# Mutating an antibody Fv against a helix-turn-helix protein

The target is a helix-turn-helix domain-containing protein from Actinomycetes.

Target sequence: MEDYTDDKWITRQELADRYGVPVKTPAEWASKGTGPRYAKFGRHVRYRLSDVIDWERKQFAHDKRDTA

Starting Fv, with VH and VL each numbered sequentially: VH: QVQLQESGPGLVKPSQTLSLTCSFSGFSLSDETNAVGWIRQPSGKGLEWLAHINSKDDKSYNPSLKSRLTISKDTSKNQVSLKITSVTAADTAVYFCAHDFFPVRVFDYWGQGTLVTVSS VL: DIQMTQSTSSLSASVGDRVTITCRASQSIYKDLNWYQQKPGKAVKLLIYYASDLESGVPSRFSGSGSGTDYTLTISSLQQEDFATYFCQQGYTSSRTFGQGTKLEIK

A model of the two together, with the target as the first chain:
């Protein structure tokens, strides 16, 4: 049986690496409230990959609808 | 409407530097949702991603080729350039540039490609 | 780096057939997989992103599925214009790795 809910937590640095951008980029998104959801565990910031992909998907679908 | 067109030298001698230019319209690299990537395809083979540049001048390179690649942009001219140093016959391929939509990171619009042959 | 494998390099089918093309990643990519169509003399087209999301303007006979390491592209009723080479590409990492391609030949 395949695990369709396979998911992971990633760091802010790992999120930056996903996009090929400096870590300050997702940090600025977090400060402005414009990026994917995240959680704080003490002083550590973590993102669920499924939340990251949901955020990404919403951006793309929104833009494509507007240009059609 | 988004369009991209590659231009290059056609023929390059071994050990020289290959220079490619992507000219595009229908989007601007002043907008953070837009980026440009380079992909190549050797004859009869698959696609190989080379490099990527976004509106903030953040750059990513294929790790196996990174030491030989330089990507740059000219936002006012709607152009992105790629240089590949020390070319060999293995660099003979059709070279494509493509629009990359941030943050989804898909190549949703491609140029038609330009053939570059490395031969003495 | 993540390697993408399309085990079938060439596939023949008739108009009206249901066709499935497979793609395997060397590690889990969490459905972060795109499909592209390449025809000779034409610009490459995006078909599907995030494994199953259909790009605008792509006919509904195209669909994608999969999770973990195993993904498929399905054409439910093959049309003459579907003769092309199909590539999968992982979007999980910034390295954007492509599969080798599967050439679909219409009999």
């Amino acid at each position: 049986m395949e695990d369709y809910t396979d998911d992971k937590w990633i760091t802010r640095q790992e999120l930056a690496d996903r996009y090929g951008v400096p870590v300050k980029t997702p940090a600025e998104w977090a400060s402005k409230g414009t990026g994917p959801r995240y959680a704080k565990f003490g002083r550590h910031v973590r993102y669920r990959l499924s939340d990251v992909i949901d955020w990404e998907r919403k951006q793309f679908a929104h833009d494509k609808r507007d240009t059609a | 409407q988004v369009q991209l067109q590659e231009s290059g030298p056609g023929l390059v001698k071994p050990s020289q530097t290959l220079s490619l230019t992507c000219s595009f319209s229908g989007f601007s690299l002043s907008d953070e949702t837009n980026a440009v990537g380079w992909i190549r395809q050797p004859s009869g083979k698959g696609l190989e991603w080379l490099a990527h540049i976004n509106s903030k001048d953040d750059k990513s390179y294929n790790p196996s080729l990174k030491s030989r690649l330089t990507i740059s942009k000219d936002t006012s001219k709607n152009q992105v350039s790629l240089k590949i140093t020390s070319v060999t016959a293995a660099d003979t391929a059709v070279y494509f540039c493509a629009h990359d939509f941030f943050p989804v990171r898909v190549f949703d619009y491609w140029g038609q490609g330009t053939l570059v042959t490395v031969s003495s | 780096d993540i390697q993408m494998t399309q085990s079938t390099s060439s596939l023949s089918a008739s108009v009206g057939d249901r066709v499935t093309i497979t793609c395997r990643a060397s590690q889990s990519i969490y459905k972060d997989l795109n499909w592209y169509q390449q025809k000779p003399g034409k610009a490459v087209k995006l078909l599907i992103y995030y494994a199953s999301d259909l790009e605008s303007g792509v006919p509904s006979r195209f669909s994608g599925s999969g999770s973990g390491t195993d993904y498929t592209l399905t054409i439910s009723s093959l049309q003459q214009e579907d003769f092309a080479t199909y590539f999968c590409q992982q979007g999980y990492t910034s390295s954007r790795t492509f599969g080798q391609g599967t050439k679909l030949e219409i009999k």

All structures and binding outcomes here are computational predictions, and none has been measured.

1. The first design changes D to Y at VH position 58, in CDR-H2, and K to D at VL position 31, in CDR-L1. It ranks worse than the starting Fv, which remains the baseline. VH Y58 lies against target V21 and P22, just as the aspartate does. Neither residue at VL 31 holds a steady contact, but neighboring VL Y30 loses target D7.

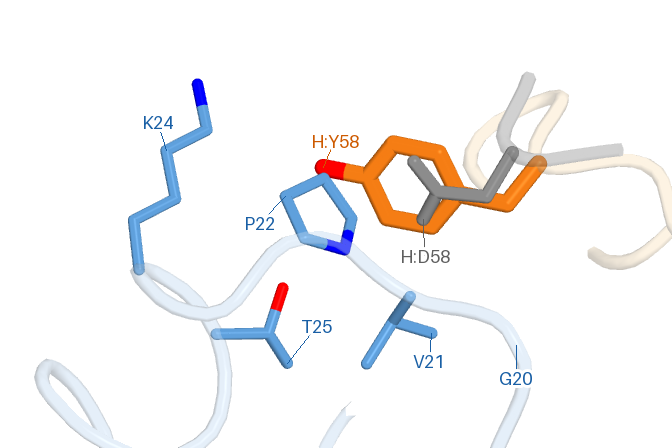
D to Y at VH position 58, with the old side chain gray, the new one orange and target residues, including V21 and P22, blue. Dashes in these pictures mark polar contacts in a single prediction; the discussion ignores those that don't recur across predictions.

2. Two VL mutations, Y to M at position 30 and K to Y at position 31, score about level with the baseline. The methionine keeps target D6, D7 and L49 and trades K8 for Y4, S50 and I53. The new tyrosine hydrogen-bonds to the backbone of target D3. Touching more residues does not necessarily improve a design, and neither mutation is kept.

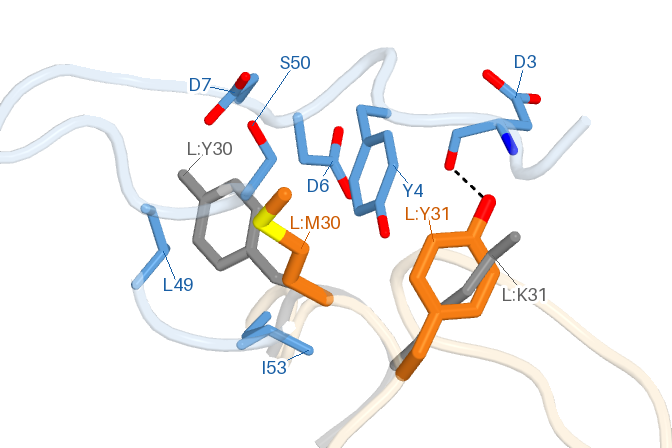
Y to M at VL position 30 and K to Y at position 31, with target D3, D6, D7 and L49.

3. Changing V to I at VH position 106, in CDR-H3, is expected to help, and this design becomes the baseline. Both side chains rest on target F60, and the larger isoleucine plausibly fits that ring more snugly. Nearby contacts also shift: VH F102 gains target V21, while VH P103 loses target E56 and Q59.

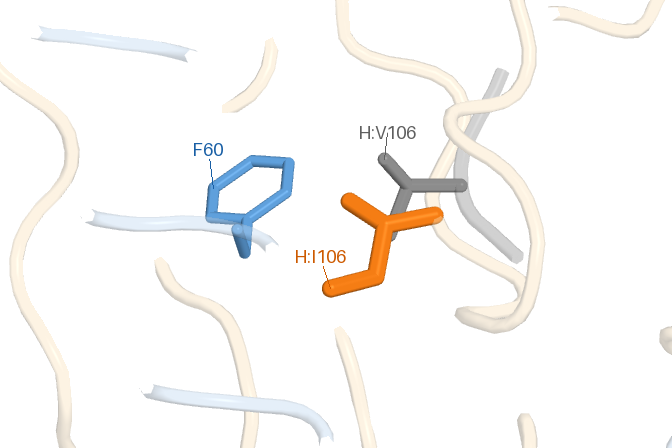
V to I at VH position 106, beside target F60.

4. Mutating Y to W at VL position 30 leaves the ranking essentially unchanged. Tryptophan covers the same target residues, D6, D7, K8 and L49, while VL Y92 loses its hydrogen bond to target K8. The larger ring seems tolerated without adding anything, so the baseline stands.

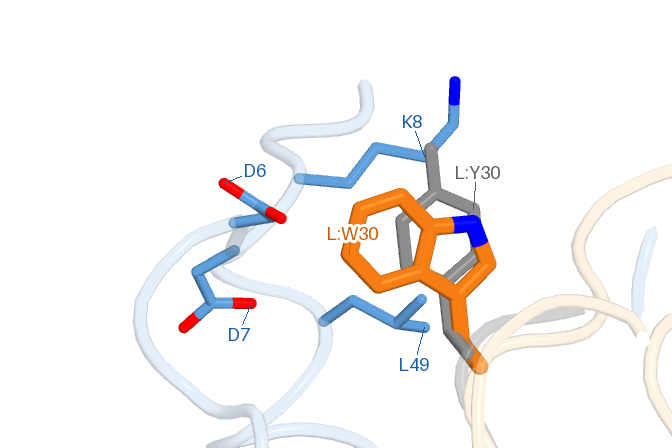
Y to W at VL position 30, with target D6, D7, K8 and L49.

5. On its own, K to D at VL position 31 scores below the baseline. The lysine only grazes target D6, and the aspartate finds no lasting partner. VL Y30 loses target D7, and VL Y92 its bond to target K8. A negative charge probably suits the target's acidic N-terminal stretch poorly, which may also explain design 1.

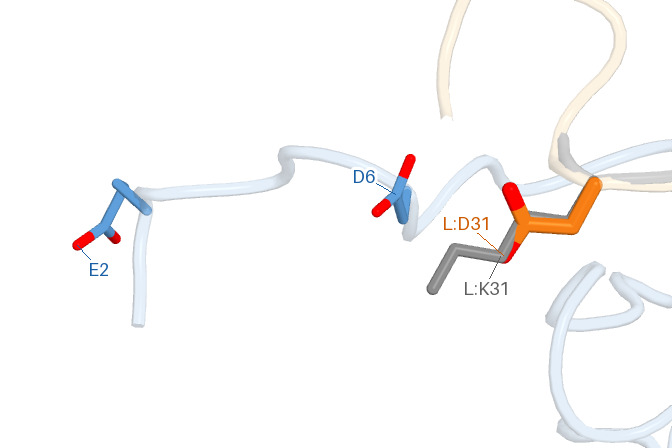
K to D at VL position 31, with target E2 and D6.

6. This design combines K to Q at position 56 and F to V at position 102 in VH with Y to S at position 30 and K to Y at position 31 in VL. It ranks far worse. VH V102 loses the ring's contacts with target V21 and W29, and VL S30 gives up target D6 through K8. VH Q56 drops a faint contact with target E28, while VL Y31 settles against target D6. Shrinking two aromatic residues is the likely cost, though neither change is isolated.

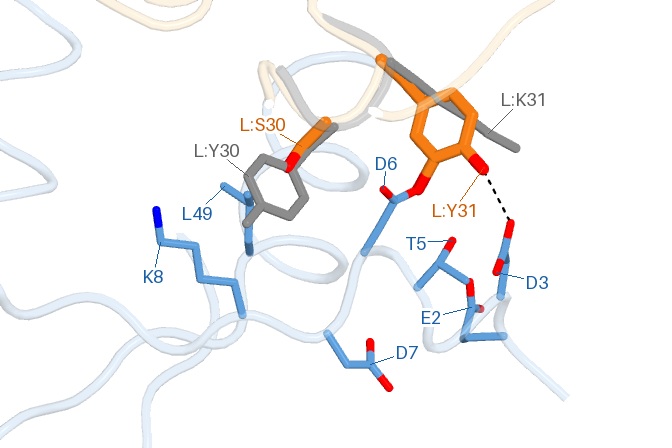
Y to S at VL position 30 and K to Y at position 31, with target D6, D7, K8 and L49.

7. VH takes F to R at position 101, V to M at position 104 and D to Y at position 108, while VL takes Y to E at position 92. The result roughly ties the baseline and is not kept. VH R101 retains target F60 but loses Q59 and D63, and VH M104 keeps valine's partners. VH Y108 exchanges a salt bridge to target K64 for contact with F60, while VL E92, in CDR-L3, forms salt bridges with target K8 and R18. Gains and losses may cancel.

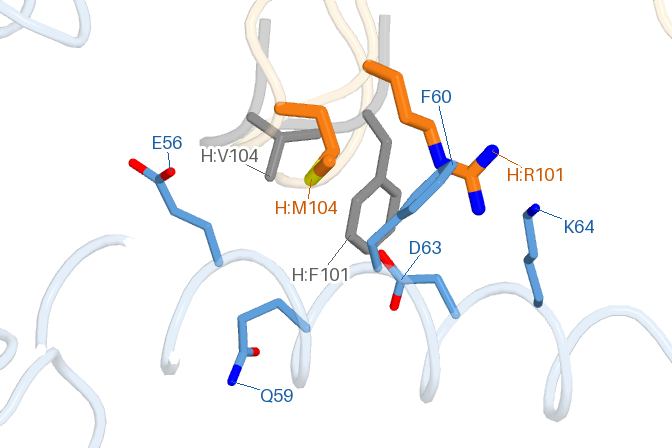
F to R at VH position 101 and V to M at position 104, with target E56, Q59, F60 and D63.

8. Together, S to T at VH position 60 and F to H at VH position 101 score above the baseline and are carried forward. The threonine sits against target G20, which serine only brushes. The histidine keeps phenylalanine's contacts with target Q59, F60 and D63, adding hydrogen bonds to D63 and the Q59 backbone. A polar ring appears to suit this partly polar helix face, although either mutation could supply the gain.

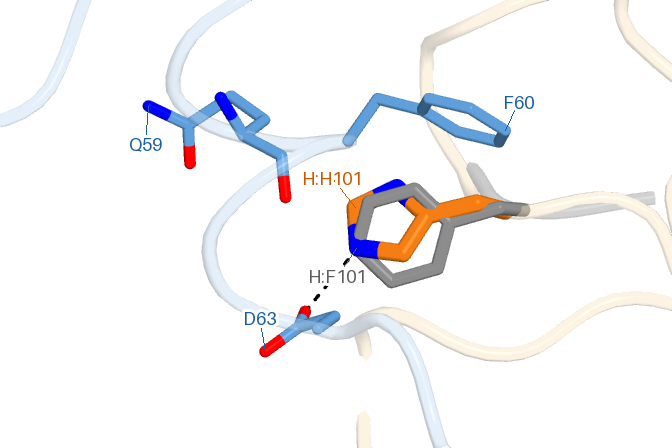
F to H at VH position 101, with target Q59, F60 and D63.

9. Next come I to N at position 106 and Y to N at position 109 in VH, with Y to L at position 50 and Y to F at position 92 in VL. The set is expected to hurt badly. In CDR-L2, VL L50 keeps target R57 but loses I53 and the hydrogen bond to E56. VL F92 loses the bonds to target K8 and R18. VH N106 still meets target F60, but presents a polar amide to a hydrophobic ring. VH 109 has no stable contact either way, so the other three mutations are likelier causes.

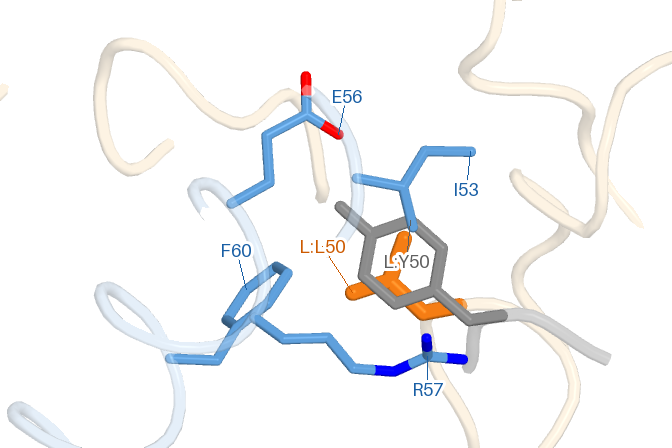
Y to L at VL position 50, with target I53, E56, R57 and F60.

10. With P to F at position 103 and R to N at position 105, both in VH, the design ranks worse. The phenylalanine keeps target Y19 and W29 but loses W55. Arginine lies along target R18 and Y19 and forms a salt bridge with E56, whereas the shorter asparagine only hydrogen-bonds to the R18 backbone. This suggests that the arginine is useful despite the like charge nearby.

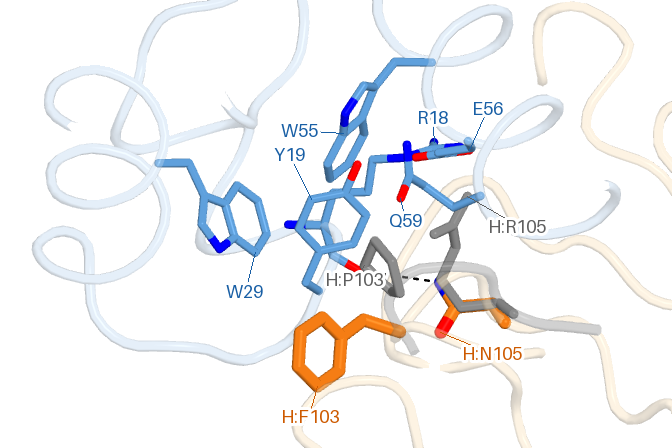
P to F at VH position 103 and R to N at position 105, with target R18, Y19, W29 and E56.

11. In VL, Y to F at position 30 and K to R at position 31 make no appreciable difference, and the baseline holds. Phenylalanine preserves the contacts with target D6, D7, K8 and L49, so the tyrosine hydroxyl looks dispensable. The arginine retains the positive charge but lacks lysine's glancing contact with target D6.

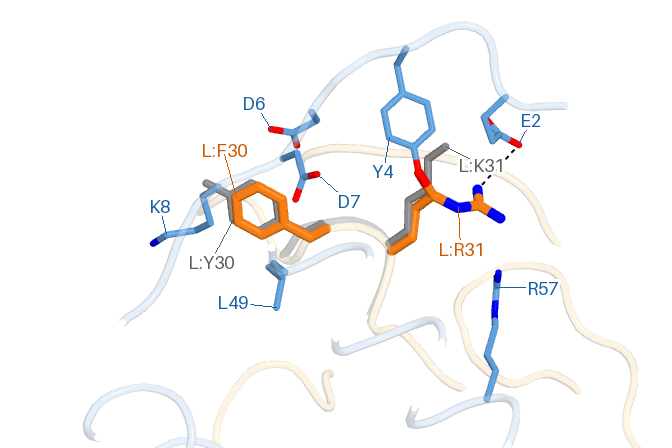
Y to F at VL position 30 and K to R at position 31, with target D6, D7, K8 and L49.

12. This design joins T to E at position 33 and R to N at position 105 in VH with K to E at position 31 and E to A at position 55 in VL. It scores far below the baseline. Salt bridges disappear between VH 105 and target E56, and between VL 55 and target K64. VH E33, in CDR-H1, puts a negative charge beside target D63. VL E31 has no steady partner, and VL Y30 loses target D6 and D7. Poorer charge matching is a plausible common cause.

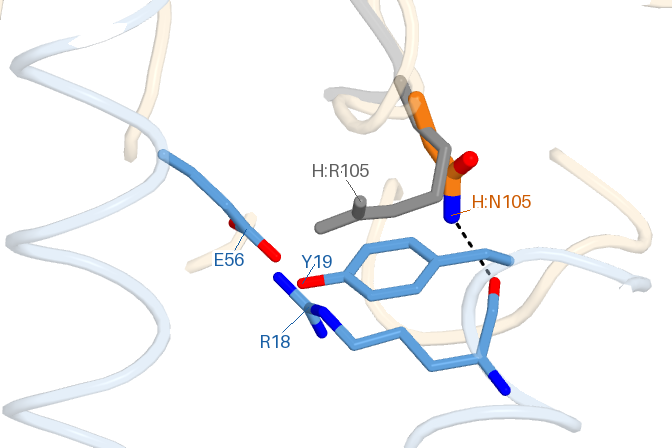
R to N at VH position 105, with target R18, Y19 and E56.

13. VH receives T to S at position 33, T to N at position 60 and P to F at position 103, alongside Y to W at VL position 30. The design ranks better and becomes the baseline. VH S33 turns a marginal contact with target D63 into a hydrogen bond, and VH N60 adds one to the backbone of target G20. VH F103 keeps target W29 and W55 and swaps Y19 for Q59. VL W30 keeps tyrosine's contacts and is neutral in design 4, so the gain probably lies among the VH mutations.

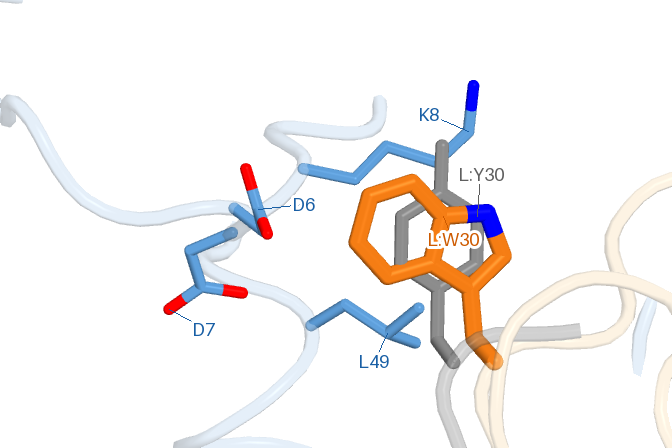
Y to W at VL position 30, beside target D6, D7, K8 and L49.

14. Pairing S to T at VH position 33 with Y to F at VL position 92 is expected to hurt. The threonine loses the hydrogen bond to target D63. The phenylalanine leans on target K8, where tyrosine now only skims K8, R18 and L49. Elsewhere, VH F102 loses target W29. The result fits a role for the serine's bond without proving it.

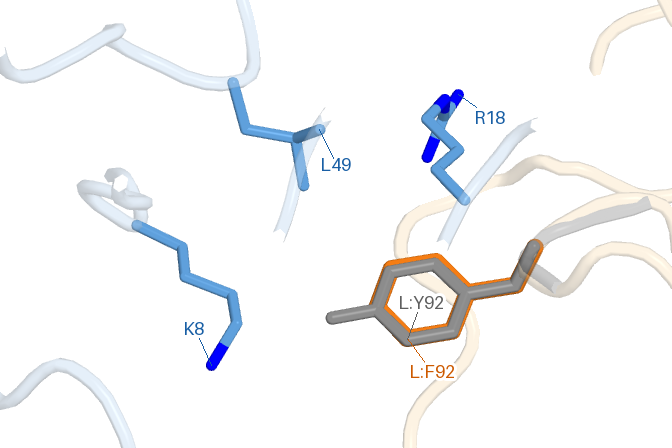
Y to F at VL position 92, with target K8, R18 and L49.

15. The mutations here are E to T at position 32 and N to L at position 60 in VH, plus W to I at position 30 and D to Q at position 32 in VL. The design ranks far worse. VH T32 and L60 lose hydrogen bonds to target W29 and G20, respectively. VL I30 touches target T5 and L49 but leaves D6 through K8, and VL Q32 reduces a salt bridge with target R18 to a hydrogen bond. These losses probably add up.

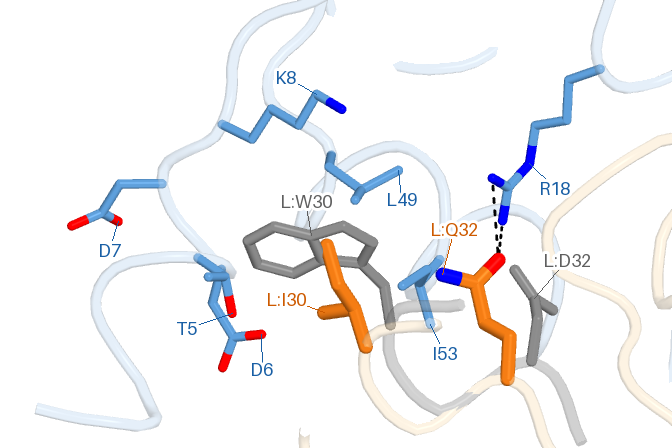
W to I at VL position 30 and D to Q at position 32, with target T5, D6, R18 and L49.

16. Combining F to P at position 103 and R to Q at position 105 in VH with W to H at position 30 and E to A at position 55 in VL scores below the baseline. VH P103 loses target W29, while VH Q105 and VL A55 give up the salt bridges to target E56 and K64. New hydrogen bonds, including VL H30 to target D6 and VH Q105 to the backbone of target R18, apparently do not compensate.

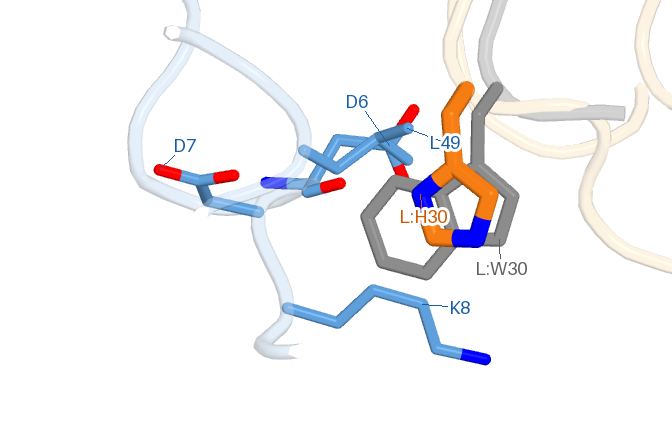
W to H at VL position 30, with target D6, D7, K8 and L49.

Design 13 is the best overall, ranking far above the start with a confidently predicted interface. It carries VH S33, N60, H101, F103 and I106, and VL W30.

Final sequence: VH: QVQLQESGPGLVKPSQTLSLTCSFSGFSLSDESNAVGWIRQPSGKGLEWLAHINSKDDKNYNPSLKSRLTISKDTSKNQVSLKITSVTAADTAVYFCAHDHFFVRIFDYWGQGTLVTVSS VL: DIQMTQSTSSLSASVGDRVTITCRASQSIWKDLNWYQQKPGKAVKLLIYYASDLESGVPSRFSGSGSGTDYTLTISSLQQEDFATYFCQQGYTSSRTFGQGTKLEIK

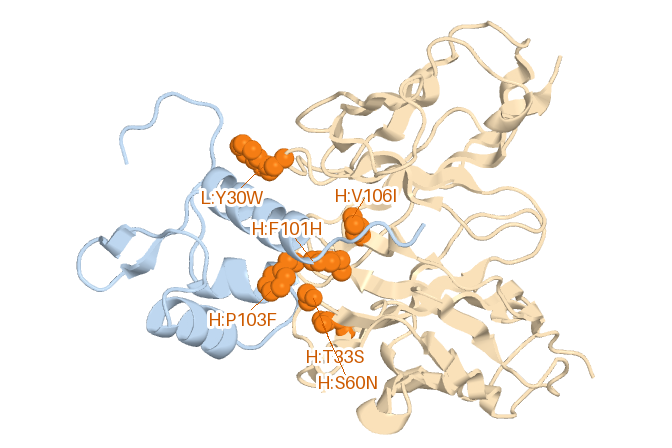
The final complex, with the target pale blue, the Fv pale orange and side chains that differ from the start as orange spheres.

The predictions favor a largely hydrophobic CDR-H3, with rings at VH 102 and 103 around target W29, and VH H101, V104 and I106 against target F60. Only the isoleucine shows a gain in isolation. Around this core, they favor hydrogen-bonding side chains: VH E32, S33 and N60, facing target W29, D63 and G20, and VL Y50, facing target E56. They also favor keeping the salt bridges from VH R105 to target E56, VL D32 to target R18, and VL E55 to target K64. VL 30 accepts a bulky Y, W, F or M against target D6, D7 and L49.

The predictions disfavor an acidic residue at VL 31. On evidence from combined mutations only, they also argue against an acid at VH 33, asparagine at VH 106, phenylalanine at VL 92, shrinking VH 102 or VL 30 to a small side chain, and replacing VH R105 with a neutral amide.